Target, V-type ATP synthase subunit F from Bacillota: MYKIGVIGDKDSILGFKALGLSVFPVTQPSEAEKILHQLTQDRYAVIYITEQVAKDIVSSIEQYKDNKIPAIIPIPGNRGTLGIGMQNIKKSVERAVGADILFRDE

Starting design, a 79-residue minibinder: SEMDEVKEIYREALLKKGVSEDKVSKILSDFESGVSNNGKDDEEKLIDLIVKYGGDDRELVFLLAFMIADMLLAEIASQ

Computed backbone of the complex, before any changes:
Amino acid sequence: MYKIGVIGDKDSILGFKALGLSVFPVTQPSEAEKILHQLTQDRYAVIYITEQVAKDIVSSIEQYKDNKIPAIIPIPGNRGTLGIGMQNIKKSVERAVGADILFRDE
Amino acid sequence: SEMDEVKEIYREALLKKGVSEDKVSKILSDFESGVSNNGKDDEEKLIDLIVKYGGDDRELVFLLAFMIADMLLAEIASQ
Repeated sequence: MYKIGVIGDKDSILGFKALGLSVFPVTQPSEAEKILHQLTQDRYAVIYITEQVAKDIVSSIEQYKDNKIPAIIPIPGNRGTLGIGMQNIKKSVERAVGADILFRDE
Repeated sequence: SEMDEVKEIYREALLKKGVSEDKVSKILSDFESGVSNNGKDDEEKLIDLIVKYGGDDRELVFLLAFMIADMLLAEIASQ
């Protein structure tokens, strides 16, 4: 069966581990790329990557942009969990729909 | 609450994507229940919900996956 994985710096992903998700702490871009490619082969349906890590491996993430699965989703890091809320949520929606959905700021 | 804010934003996004109001309400309820850890975490349950509601619509699948992340972050913040 399919799984959900979270790749990111250790402090940003601890909460997801507490909720029972599979987490993969990384410190360097090469480590993150290796884990990303491994997870795409291991029946992961969704792979979350913290934005701080994702920005350094964009080309590797784009290798999978045409795949329906895994869905590779950038998420905010530790600073996002400290109340950046509504703006980060709106940015997430815009990323997910590829700009063709006319989601206007109110 | 943060969860209520997440639900409000994704309600509008789902409606704009063309999902009917009845279905949007059901989606929000099912996913919130799936992330609340009401007995144990089950990532397969969340993936089953993505498949159930997203089907072959890649944009909808991505939207639902983003919603899960935001709901999980809201759940973490409530602890």

The binder's helix 4 lay across target strand residues Val46, Tyr48 and Ile73 and reached a helical patch at Phe16 and Leu19. Helix 3 met the target's N-terminal residues, while helix 1 covered its Met86, Ile89 and Val93. All the complexes here were modelled, and the outcomes are predictions drawn from them rather than measurements.

I9Y+I76H made predicted binding far weaker than for the starting design, which remained the baseline. Binder Ile9 had rested against target Met86 and Ile89, and binder Ile76 against target Gly15, Phe16 and Leu19. The candidate could not be placed reliably. Larger, more polar rings may have suited these greasy patches poorly, but neither mutation was tested alone.

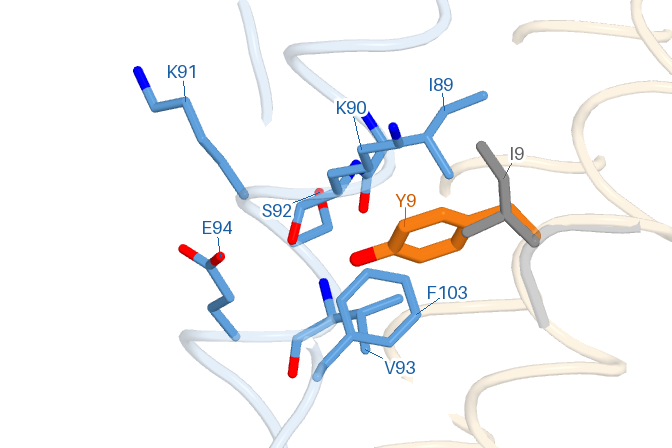
I9Y overlaid on the earlier pose near target Ile89 and Val93, with the old side chain gray, the new one orange and target residues blue. Dashes in these pictures mark polar contacts in a single prediction; some don't hold up in repeat predictions, and the text doesn't count them.

E12R+A13P left predicted binding about the same and was not kept. Binder Arg12 formed a salt bridge with target Glu106, where glutamate had lacked a steady partner. Position 13 exchanged target Val93 for Leu102. Proline tends to strain a helix, so a cost there may have offset the new charge pair.

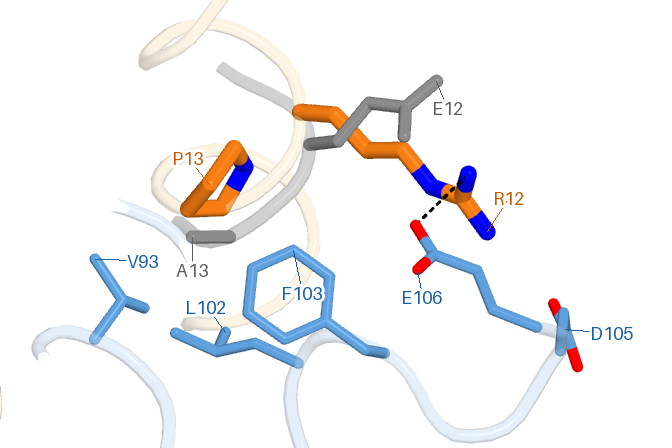
E12R and A13P beside target Val93, Leu102 and Glu106.

With Y10N+V61E, the modelled interface deteriorated sharply, and the baseline stood. Binder Tyr10 had covered target Ile89 and Val93, while binder Val61 only grazed target Lys68. No dependable arrangement emerged for the candidate. Losing aromatic packing or putting a charge in place of valine could each have been responsible.

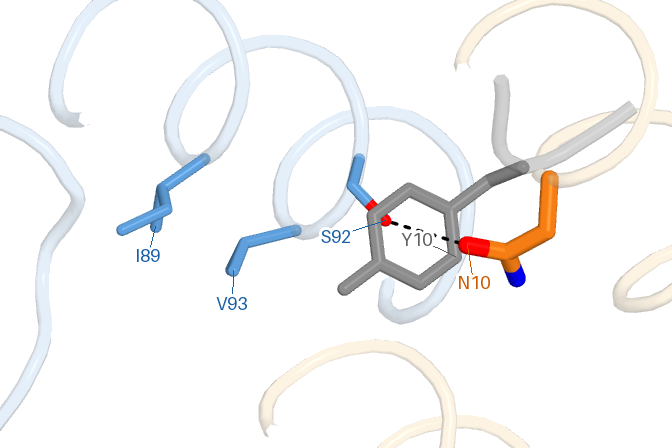
Y10N with target Ile89, Ser92 and Val93.

I47A+F62Q made predicted binding far stronger and became the baseline. Binder Ala47 kept isoleucine's contacts with target Tyr2, Lys3 and Ile4 but lost Ala45. Binder Gln62 only brushed target Ala71, Ile73 and Ala96, which phenylalanine had pressed against. Although some packing was lost elsewhere, new hydrogen bonds joined binder Glu43 to target Ser22 and binder Asp48 to the backbone of target Tyr2. Less bulk perhaps let helix 3 settle more favorably, though the credit belongs to the pair.

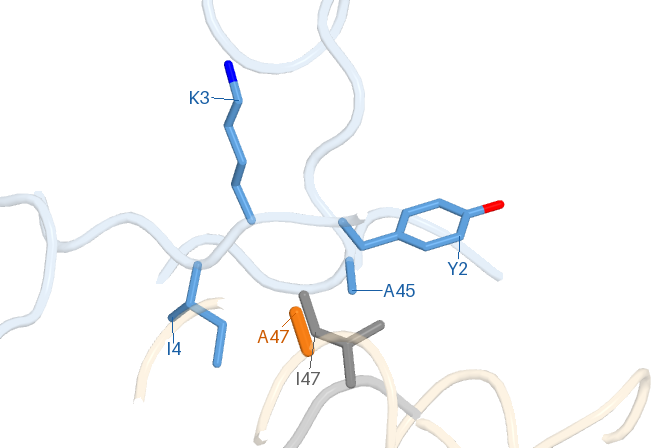
I47A against target Tyr2, Lys3, Ile4 and Ala45.

With F66R+I68L, the modelled interface improved, and both mutations were carried forward. Binder Arg66 retained phenylalanine's contacts with target Ile73 and Ala96, lost Ser92, and brought its positive charge near target Arg95. Binder Leu68 lightly met target Tyr48, as isoleucine had, and also Ile4. The contacts do not readily explain the gain, since neighbouring like charges usually carry a cost.

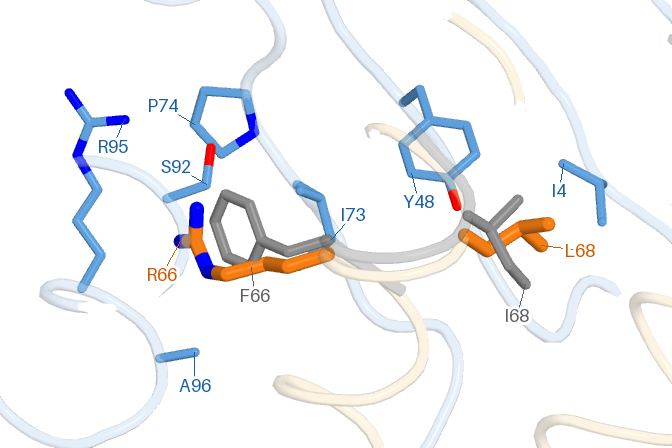
F66R and I68L among target Tyr48, Ile73, Arg95 and Ala96.

E2A+L73I was predicted to be harmless but brought no gain, so it was left out. Binder position 2 lost a faint contact with target Ile84. Binder Ile73 also let go of that residue while keeping leucine's other partners, target Phe16 and Pro76. Either aliphatic shape apparently served this nonpolar patch.

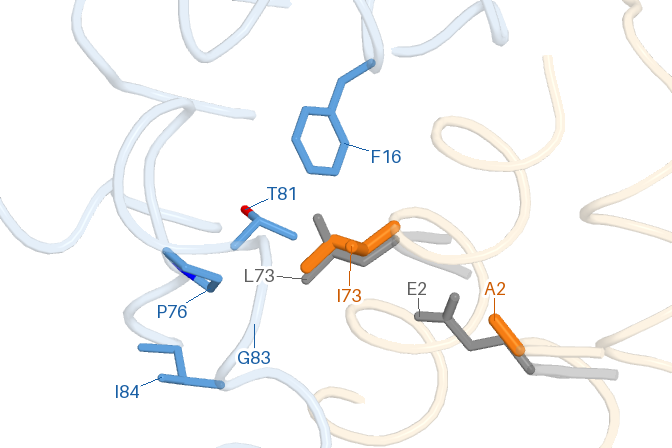
E2A and L73I near target Phe16, Pro76 and Ile84.

E2A+I50T made no appreciable difference to predicted binding, and the baseline stayed. Binder Ala2 again had no steady partner. Binder Ile50 had covered target Ala45 and Val46, whereas threonine reached only Val46. New hydrogen bonds, from binder Lys40 to target Ser22 and from the binder's Gly55 backbone to target Lys68, may have compensated.

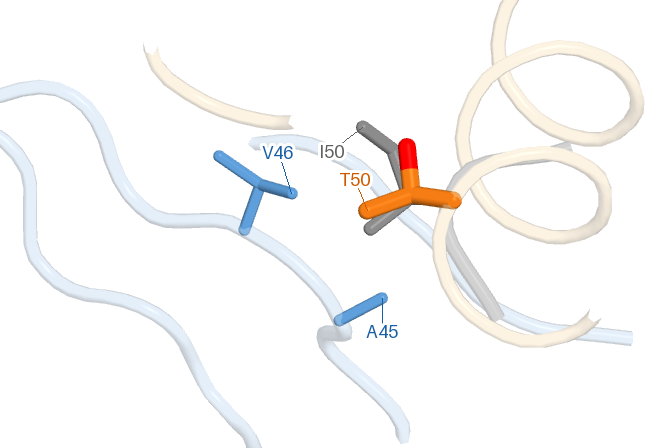
I50T beside target Ala45 and Val46.

For D56E+L63H, the modelled interface held level, and neither mutation was adopted. Binder Glu56 preserved aspartate's salt bridge with target Lys68, suggesting that the loop could accommodate either acid. Binder His63 leaned on target Ala96, where leucine had only skimmed Ala96 and Val97, while binder Ile9 lost contact with target Met86.

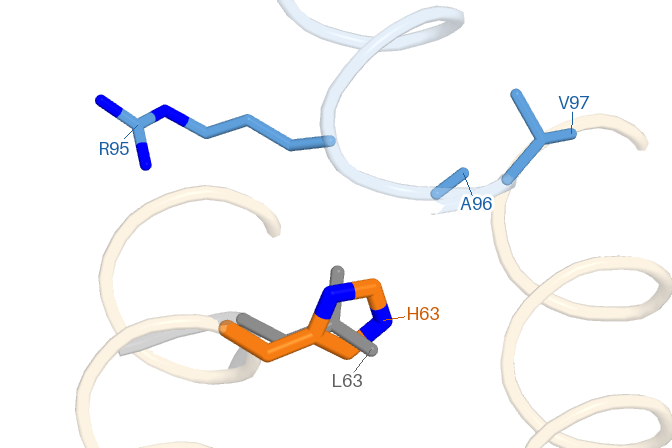
L63H next to target Arg95, Ala96 and Val97.

E2Q+Q62W was predicted to be neutral and was set aside. Binder Gln2 lost the light touch on target Ile84. Binder Trp62 turned glutamine's glancing contacts with target Ala71, Ile72 and Ile73 into firm packing, and hydrogen-bonded to the backbone of target Asn67 and Lys68. The extra contacts bought nothing, but their tolerance argues against a simple need for a small residue at 62.

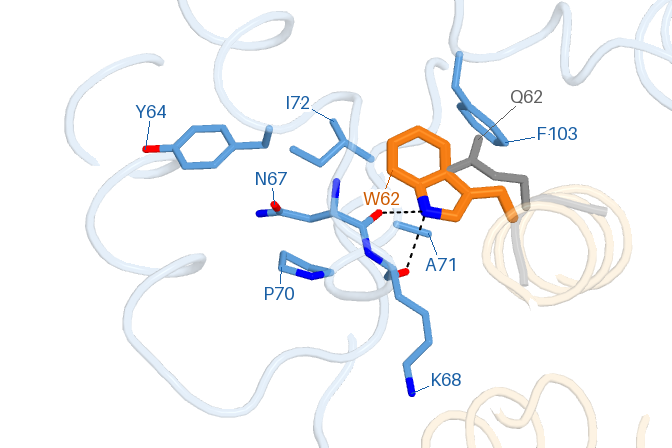
Q62W among target Asn67, Lys68, Ala71 and Ile72.

Predicted binding hardly moved with E2A+E43A, leaving the baseline in place. Binder Glu43 had hydrogen-bonded to target Ile4 and Ser22 and lain against Leu21. Alanine kept only slight contacts in that area, and binder Ala2 grazed target Met86 instead of Ile84. Polar bonds compete with water, which may explain why these seemed dispensable.

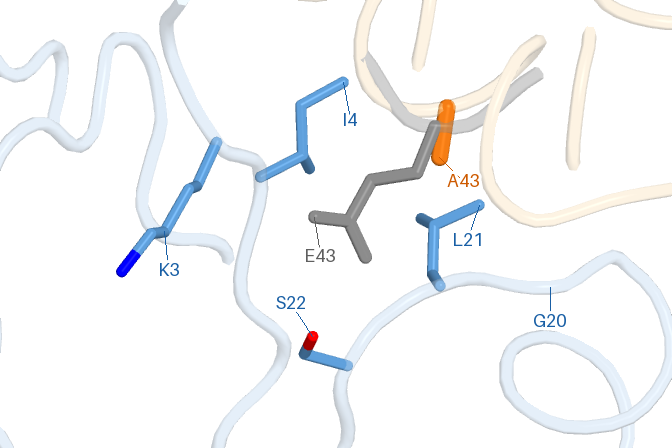
E43A facing target Ile4, Leu21 and Ser22.

E2K+E75R left the modelled interface about as good as before and was not retained. Binder Lys2 replaced a faint contact with a hydrogen bond to the backbone of target Ile84. Binder Arg75 lay against target Leu19 just as glutamate had, so that contact probably relied on the side chain's carbon stem more than its charge.

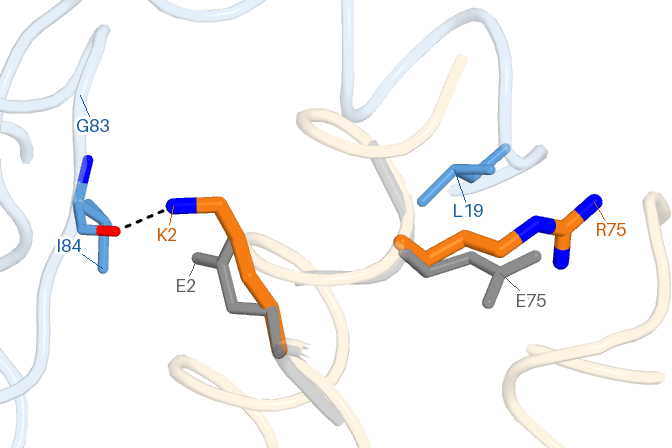
E2K and E75R with target Leu19, Gly83 and Ile84.

E2A+R66K roughly matched the baseline in predicted binding without replacing it. Binder Ala2 had no steady contact. Binder Lys66 stayed on target Ile73, losing both the Ala96 contact and the close approach to target Arg95. Reduced packing and reduced repulsion may have cancelled out.

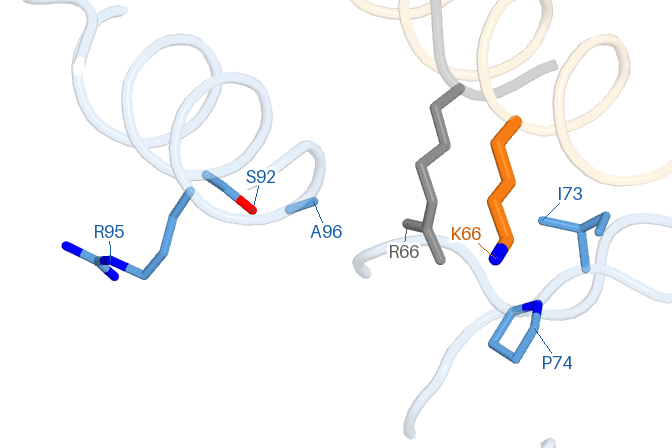
R66K near target Ile73, Arg95 and Ala96.

E43L+E44A was predicted to be neither helpful nor harmful and was dropped. Binder Leu43 gave up glutamate's hydrogen bonds and rested on target Gly20. Binder Ala44 brushed target Tyr2, where glutamate had covered Met1. Neither acid appeared essential on this part of helix 3.

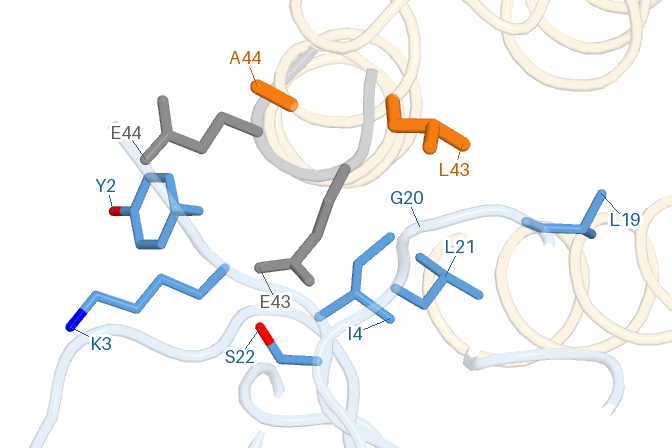
E43L and E44A alongside target Tyr2, Ile4, Gly20 and Ser22.

A65M+L72M made predicted binding far weaker, so the baseline was kept. Both methionines preserved the old contacts, with binder Met65 adding target Ala71 and binder Met72 adding target Tyr48. Helix 3, however, lost its hydrogen bond to target Tyr2 and packing against Lys3 and Val46. Extra bulk where alanine had sat close to the target's strands may have displaced that helix, although position 72 could also have contributed.

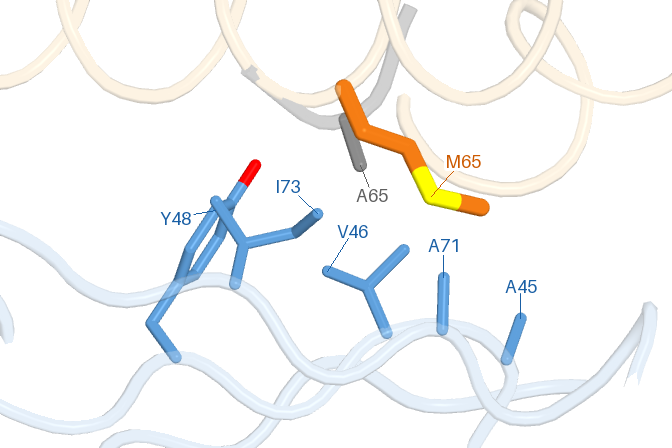
A65M against target Val46, Tyr48, Ala71 and Ile73.

With L73Y+I76Q, predicted binding was essentially unchanged, and the candidate went no further. Binder Tyr73 kept target Phe16 and Pro76, lost Ile84 and hydrogen-bonded to the backbone of Gly77. Binder Gln76 held target Gly15 and Leu19 but lost Phe16. Position 76 could therefore take a polar residue, at least alongside this tyrosine.

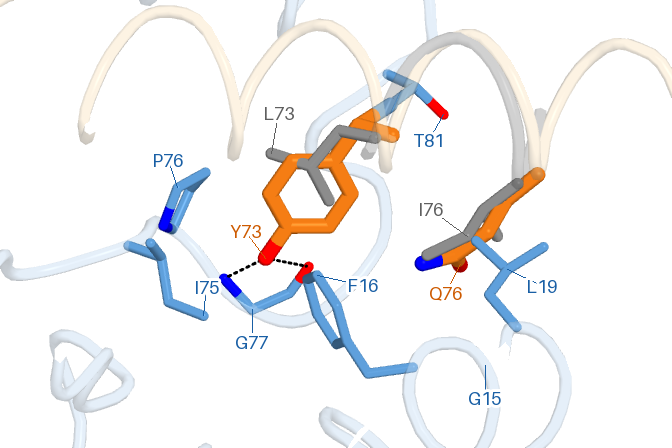
L73Y and I76Q around target Phe16, Leu19, Pro76 and Gly77.

R58I+V61Y was predicted to be harmless, with no advantage to carry forward. Binder Ile58 lost arginine's hydrogen bonds to the backbone of target Lys65 and Asn67, keeping only its contact with Lys68. Binder Tyr61 sat firmly on target Lys68, Ile69 and Ala71, which valine had merely grazed, and bonded to the backbone of Ala45. The gain at one position plausibly balanced the loss at the other.

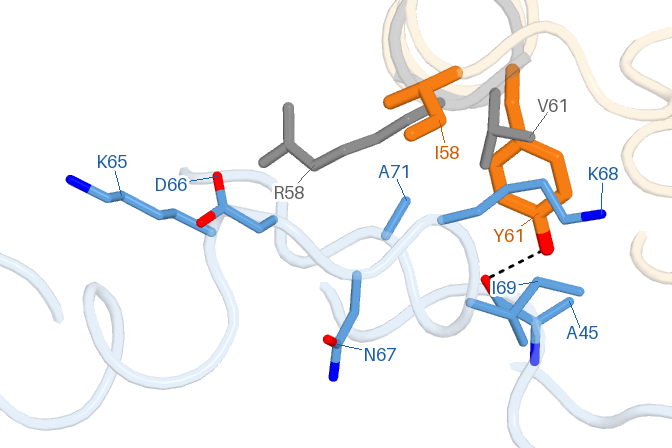
R58I and V61Y with target Ala45, Lys65, Asn67, Lys68 and Ile69.

The best design overall carried I47A+F62Q+F66R+I68L, with a confidently modelled interface and far stronger predicted binding than the start.

Its sequence: SEMDEVKEIYREALLKKGVSEDKVSKILSDFESGVSNNGKDDEEKLADLIVKYGGDDRELVQLLARMLADMLLAEIASQ

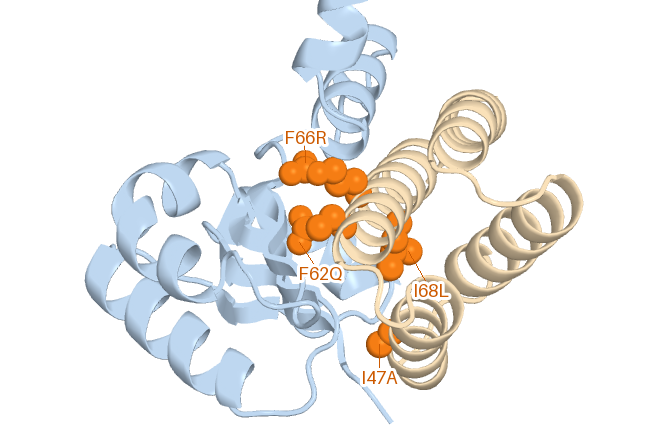
The final complex, with the target pale blue, the binder pale orange and side chains that differ from the start as orange spheres.

For this target, the predictions favored an interface centred on binder helix 4. Small Ala65 and Ala69 lay close enough for backbone hydrogen bonds to target Tyr48, and binder Leu72, Leu73 and Ile76 covered the nonpolar patch around target Phe16, with some latitude at 73 and 76. The binder's hydrophobic Ile9 and Tyr10 met the helix bearing target Val93, and an acid at binder position 56 paired with target Lys68.

The favored binder mutations came as pairs: alanine at 47 with glutamine at 62, and arginine at 66 with leucine at 68. Tryptophan at 62 and lysine at 66 were tolerated, as were varied residues at 2 and 43. The combinations to avoid were methionines at 65 and 72, tyrosine at 9 with histidine at 76, and asparagine at 10 with glutamate at 61. Added contacts often brought no predicted benefit, and the models appeared to favor side chains that let helices 3 and 4 sit against the target together.